# Tuning an antibody Fv against a Leptospira protein

The target was an Immunity protein 63 domain-containing protein from Leptospira.

Target sequence: MKPNTIISQVKKKLQELNVSISISSNLEEEGLCVDKDFWGYYHFKYIERGKASTDRKTKDPNDIFYWLYQSATFENACKYELIHRIEKQDFRRILFEKQLSLLKSIGIEYYERRKKEISDTLVNYPYSDSV

Starting Fv, with its heavy chain (HC) and light chain (LC) each numbered sequentially: VH: EVKLEESGGGLVQPGGSMKLSCAASGFFIGFFQMDWVRQSPEKGLEWVAEIRFYYRVWAIHYAESVKGRFTVSRDDSKSSVYLQMNSLRAEDTGIYYCSGLLYGYWGQGTLVTVSA VL: QVVLTQSPGIMSASPGEKVTITCSASSSADEMYWFQQKPGTSPKLWIYSASNLVSGVPARFRGSGSGTSYSLTISRMEAEDAATYYCQQSSSSTRTFGGGTKLEIK

Every structure here, and every gain, loss or tie in binding, was computed rather than measured.

## The HC loops and the LC contact with target L82

Trial 1 paired HC R56->Y with LC S92->T. The arginine lay against target W67 and R56, near the positive charge of target R113, while the serine's backbone hydrogen-bonded to target Y46. So here was the deal with this variant: it was predicted to bind about the same, and the starting design remained the current lead. The tyrosine removed the crowding of like charges and hydrogen-bonded to target E117, but lost a backbone bond to target R56, perhaps an even trade. The threonine kept the bond to target Y46.

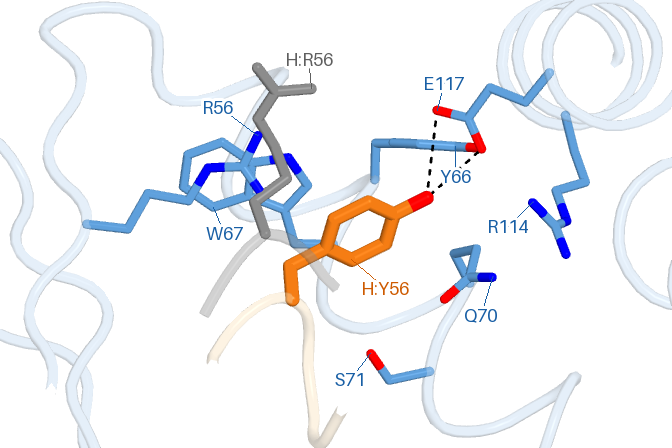
HC R56->Y near target R56, Y66, W67 and E117, with the old side chain gray, the new one orange and target residues blue. Throughout, dashed lines are the polar contacts of just the one model drawn; the description keeps to bonds found in a majority of the models.

Trial 2 made HC F28->A and HC A59->M, at positions touching target Y125 and Y46, respectively. Predicted binding deteriorated. No reliable complex emerged, so a lost aromatic contact and crowding by methionine were both only possibilities.

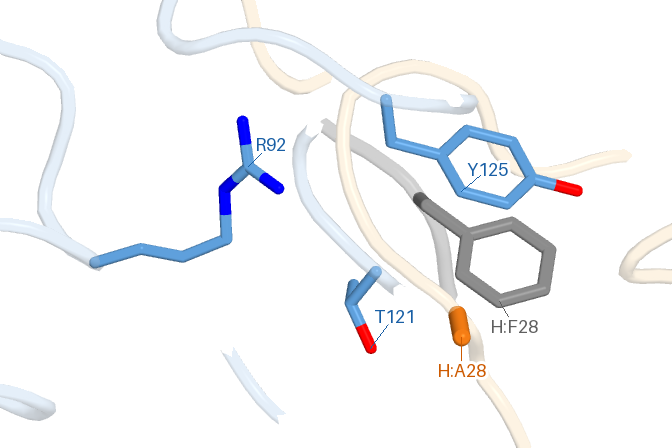
HC F28->A beside target R92, T121 and Y125.

Trial 3 evaluated LC Y48->F and LC V54->D. The tyrosine hydrogen-bonded to the backbone of target K79 and rested against target K79, L82 and I83; the valine also met L82. This binder was predicted to bind far more weakly than the current lead. Its placement was uncertain, but removing a hydroxyl and putting a charge beside a leucine could each have been costly.

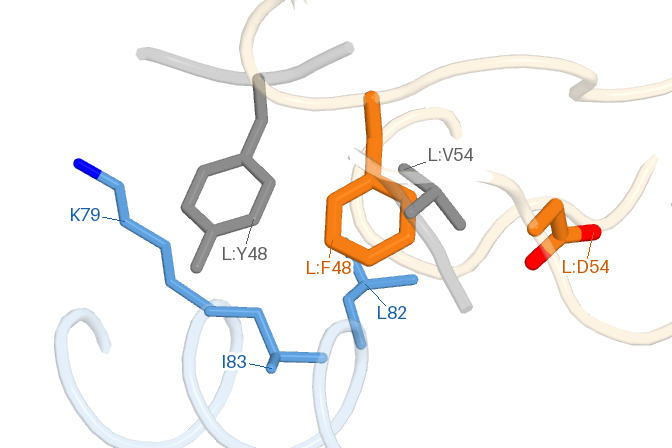
LC Y48->F and LC V54->D with target K79, L82 and I83.

In trial 4, the binder was changed by HC Y55->L and LC V54->L. The tyrosine spanned target Y66, W67 and Q70 and hydrogen-bonded to target E117, while the valine touched target L82. What followed was a predicted impairment. Without a trustworthy pose, contacts could not explain it.

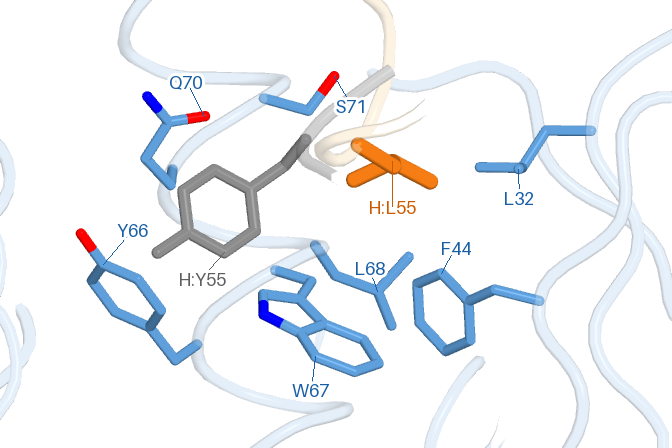
HC Y55->L among target Y66, W67, Q70 and S71.

Trial 5 combined HC F28->P, next to target Y125, with HC Y55->S, replacing that same tyrosine by target W67. For predicted binding, the pair was inconsequential. Proline still reached target Y125, and serine kept target W67 while hydrogen-bonding to target Q70. Apparently neither ring was essential.

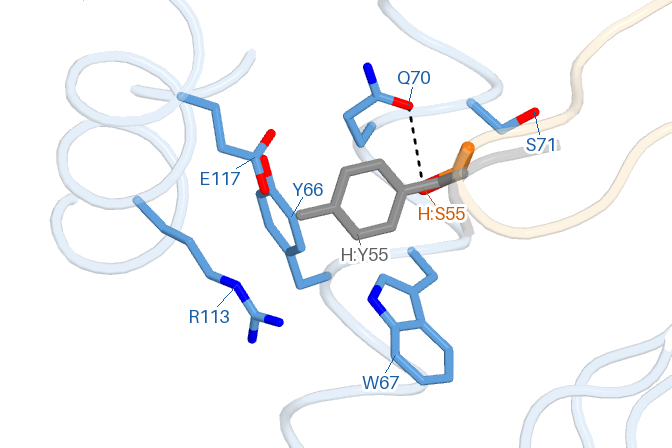
HC Y55->S near target Y66, W67, Q70 and E117.

Trial 6 tried HC Y55->S again, now with LC V54->I at the contact with target L82. This variant was predicted to bind far better, and it became the current lead. The serine hydrogen-bonded to target Q70 and the backbone of target W67, and touched target S71. Next door, HC R56 gained a salt bridge to target E117, the tyrosine's former partner. The isoleucine stayed on target L82. A small polar residue may have let the HC loop settle, but serine had also appeared in a tie, so the isoleucine or the combination could have mattered.

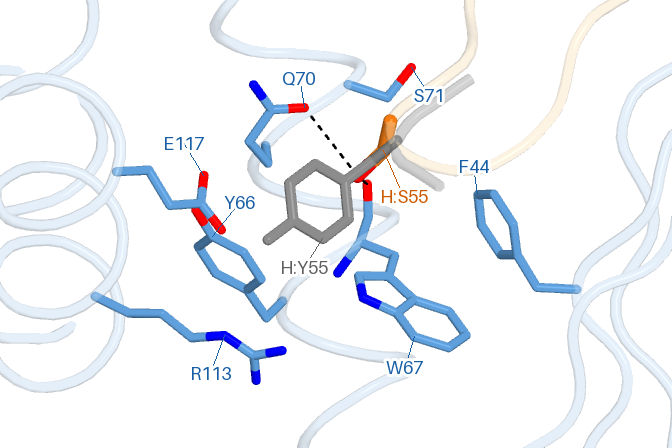
HC Y55->S with target W67, Q70, S71 and E117.

## Around target Y46, F74 and F91

Trial 7 made HC F28->W and LC S93->R. The phenylalanine touched target Y125, and the serine only grazed target E30. Computed binding remained comparable. Tryptophan kept the same partner, and arginine formed a salt bridge with target E30. Such bridges compete with water, which may explain the lack of a net gain.

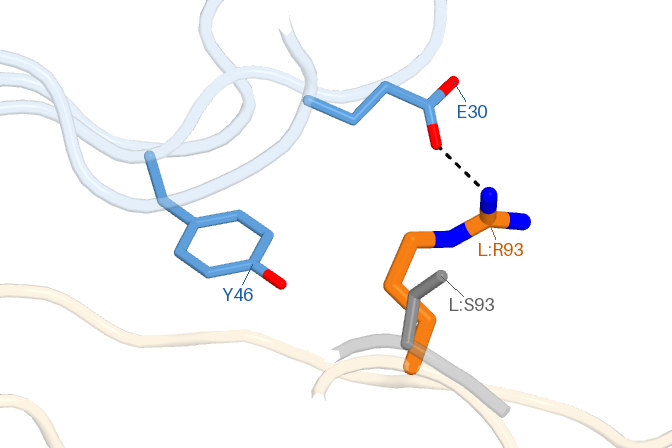
LC S93->R beside target E30 and Y46.

Trial 8 evaluated HC F31->Y and HC Y54->L. The first position brushed target F74, and the second leaned on target L32 and Y46. The binder was expected to bind more weakly than the current lead. The new tyrosine found no stable partner, while leucine retained both of its neighbors. A ring may suit target Y46 better, though the contacts did not settle the cause.

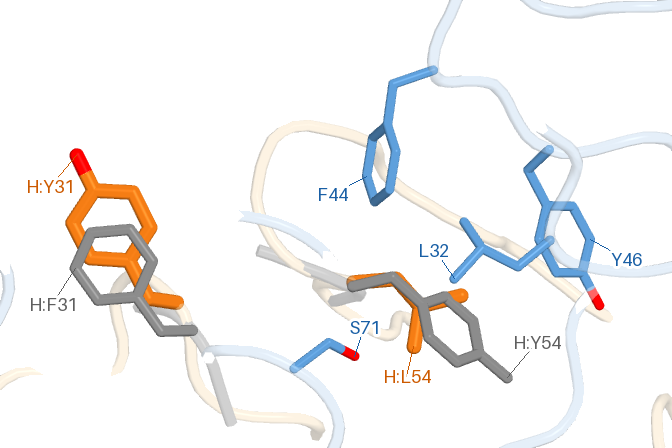
HC Y54->L and HC F31->Y with target L32, F44, Y46 and S71.

Trial 9 changed the binder by HC Y105->S and LC E31->D. The tyrosine lay against target R85 and F91, and the glutamate formed a salt bridge with target K79. The prediction was no net effect. Neither shorter replacement held a lasting contact, while HC S79 gained a hydrogen bond to target Y125. The original contacts were apparently dispensable or compensated for.

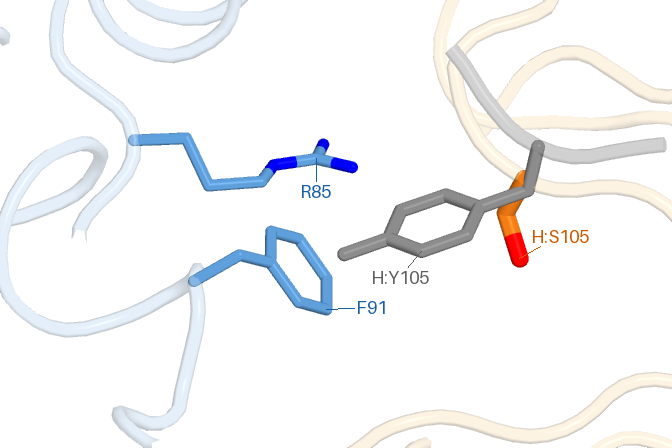
HC Y105->S next to target R85 and F91.

Trial 10 introduced HC F32->Y, where the ring met target F74 and F91, and LC S93->T, where the serine skimmed target E30. For modelled binding, the pair was beneficial, and both mutations were carried forward. Tyrosine kept the same aromatic partners, and threonine lightly touched target E30 and Y46. Such small contact changes did not explain the gain.

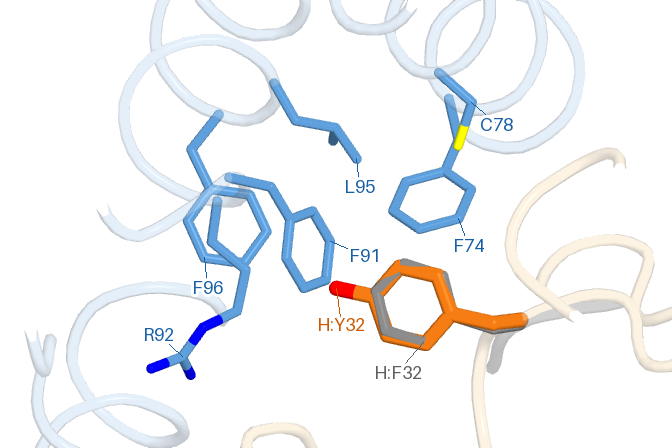
HC F32->Y among target F74, F91 and R92.

Trial 11 combined the reversion HC Y32->F, against target F74 and F91, with HC V57->S. The valine nestled among target F44, K45, T54 and D55. Here was the deal: this variant was predicted to bind far worse, and it had no dependable pose. The drop exceeded the previous trial's gain, hinting that loss of the valine's hydrophobic packing contributed, though it was never tested alone.

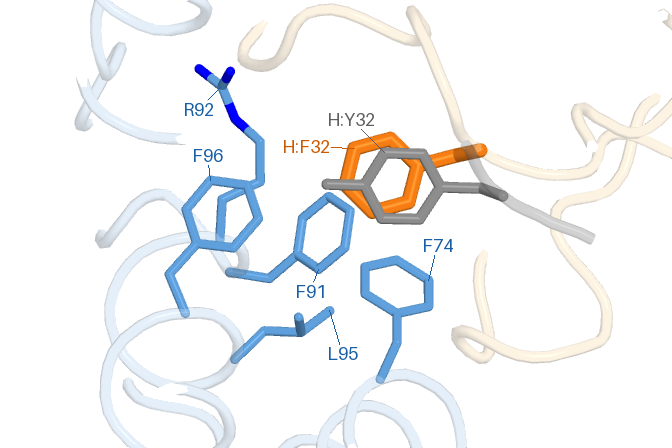
HC Y32->F with target F74, F91 and R92.

Trial 12 made HC S55->T and LC S55->Y. The HC serine touched target W67 and S71 and hydrogen-bonded to target Q70. The LC serine touched target I83 and bonded to the backbones of target L82 and R85. Predicted binding declined. Threonine lost the hydrogen bond to target Q70, while tyrosine lost the bond to target R85 and the contact with target I83. Either site may have needed serine's compact hydroxyl.

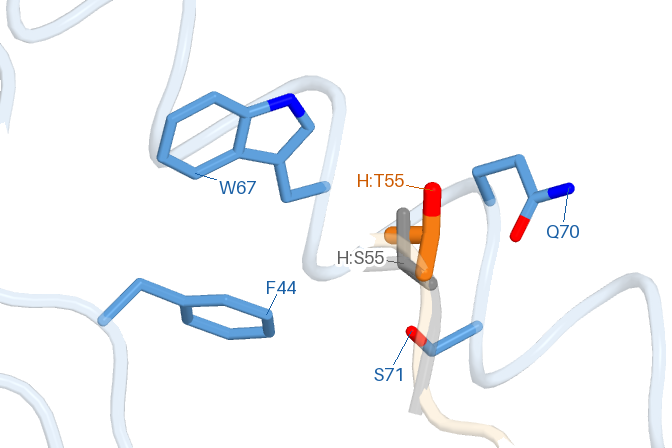
HC S55->T near target F44, W67, Q70 and S71.

Trial 13 evaluated HC F31->T and HC Y32->L. The phenylalanine had glancing contacts with target F74 and T121, and the tyrosine rested on target F74 and F91. This binder was predicted to bind about as strongly as the current lead. Neither new residue steadily engaged the target, but HC I29 reached target F74, and HC F28 picked up target R92 and T121. The loop seemed able to redistribute its contacts.

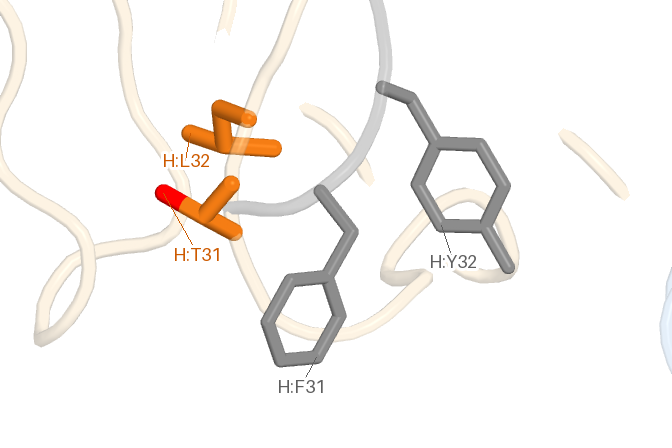
HC Y32->L and HC F31->T, with the old binder laid onto the new pose and no target residue close enough to draw.

## The third HC loop and the target strand at T54

In trial 14, the binder was changed by HC F28->P and HC L101->V, whose original residues touched target Y125 and F91, respectively. What followed was a predicted enhancement, making this the current lead. Proline contacted target R92 as well as Y125, and valine stayed on target F91. Both restrict backbone motion and may have steadied their loops, although proline had earlier been part of a tie.

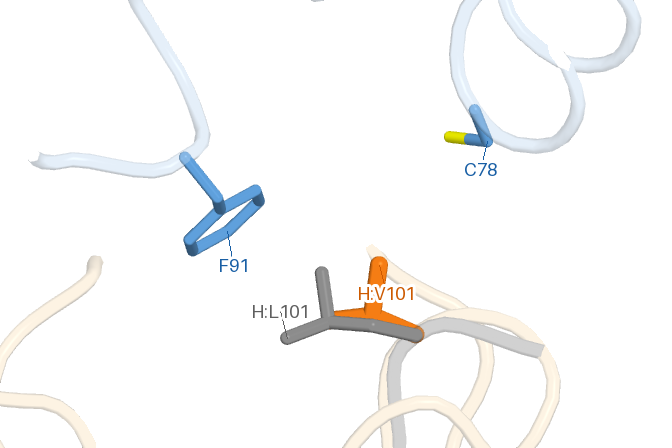
HC L101->V beside target C78 and F91.

Trial 15 made HC F27->I and HC V101->D, both at contacts with target F91. For predicted binding, the pair was harmful. Isoleucine kept its contact, while aspartate traded it for a salt bridge with target R85 and came close to the negative target E81. Repulsion and lost hydrophobic packing plausibly outweighed the bridge, though removing the ring could also have counted.

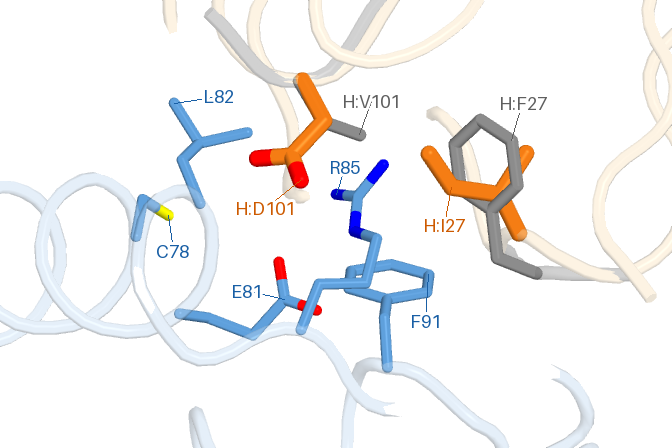
HC V101->D and HC F27->I with target E81, R85 and F91.

Trial 16 paired HC S55->W with HC A59->M. The serine sat among target F44, W67 and S71, hydrogen-bonding to target Q70 and the W67 backbone; the alanine touched target Y46. This variant was predicted to bind far worse. Tryptophan reached target Y66 and E117 but made neither hydrogen bond, methionine extended to target E48 and S53, and HC R52 lost its salt bridge with target E75. The added bulk probably displaced the loop.

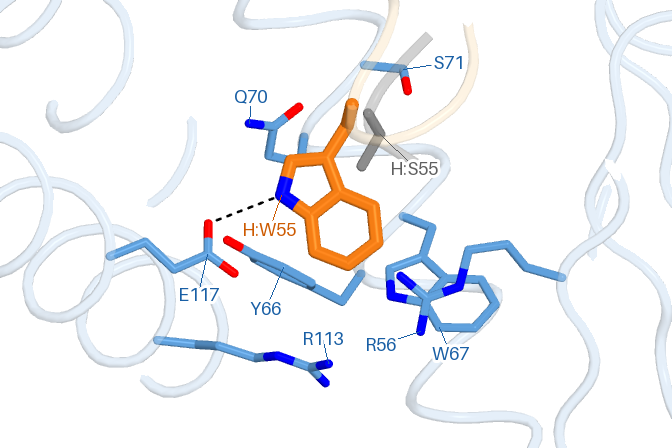
HC S55->W among target Y66, W67, Q70 and E117.

Trial 17 made HC W58->V and HC G104->S. The old residues hydrogen-bonded through their backbones to target T54 and R85, respectively. Computed binding improved, and both mutations were kept. The valine's backbone bonded to target S53 as well as T54, serine hydrogen-bonded to target R85, and HC V57 gained a contact with target Y46. Valine favors an extended backbone, which may have suited the target strand, but the two mutations' effects were not separated.

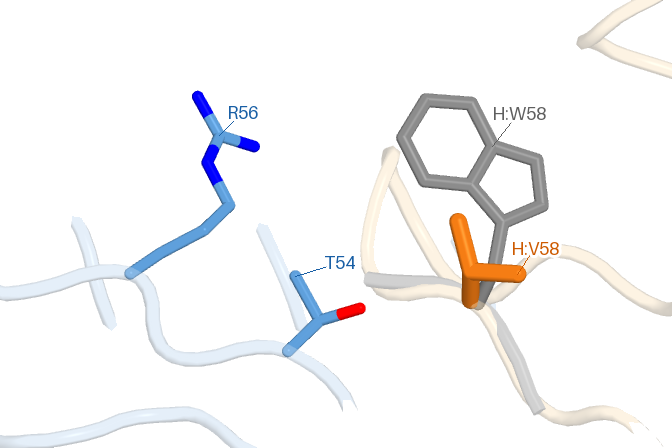
HC W58->V alongside target T54 and R56.

## The whole interface

Trial 17 gave the best design overall, predicted to bind far better than the start and with a confidently modelled interface. It carried HC F28->P, F32->Y, Y55->S, W58->V, L101->V and G104->S, plus LC V54->I and S93->T.

Final sequence: VH: EVKLEESGGGLVQPGGSMKLSCAASGFPIGFYQMDWVRQSPEKGLEWVAEIRFYSRVVAIHYAESVKGRFTVSRDDSKSSVYLQMNSLRAEDTGIYYCSGVLYSYWGQGTLVTVSA VL: QVVLTQSPGIMSASPGEKVTITCSASSSADEMYWFQQKPGTSPKLWIYSASNLISGVPARFRGSGSGTSYSLTISRMEAEDAATYYCQQSSSTTRTFGGGTKLEIK

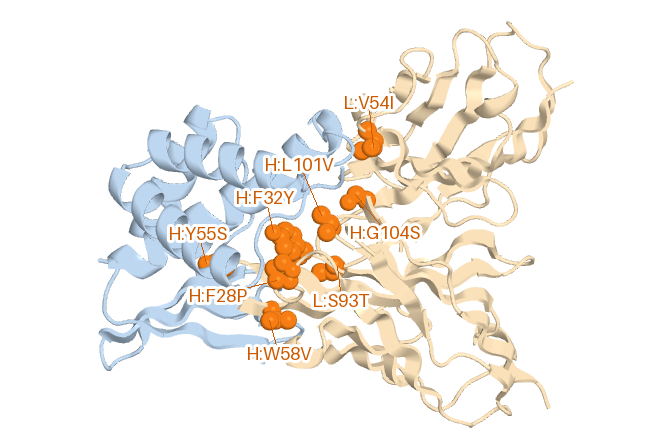
The final complex, with the target pale blue, the binder pale orange and side chains that differ from the start as orange spheres.

Because mutations came in pairs, preferences at single positions remained inferences. The predictions favored hydrophobic cover for target F91 from HC F27 and V101, and for target L82 from LC I54. Around target F44 and Y46, they favored an aromatic HC Y54, a nonpolar HC V57 and a small HC A59, with the backbone of HC V58 bonding to the target strand.

The favored polar contacts came largely from hydroxyl-bearing residues: HC S55 at target Q70, HC S104 and LC S55 at target R85, and LC Y48 at the backbone of target K79. HC P28 and Y32 belonged to improving pairs, but those positions tolerated alternatives, as did HC 105.

The predictions argued against aspartate at HC 101 or LC 54, extra bulk in place of HC S55, HC A59 or LC S55, and serine at HC 57. An added salt bridge was no guarantee of a predicted gain, and the favored designs mostly relied on compact side chains that preserved hydrophobic packing and left room for hydrogen bonds.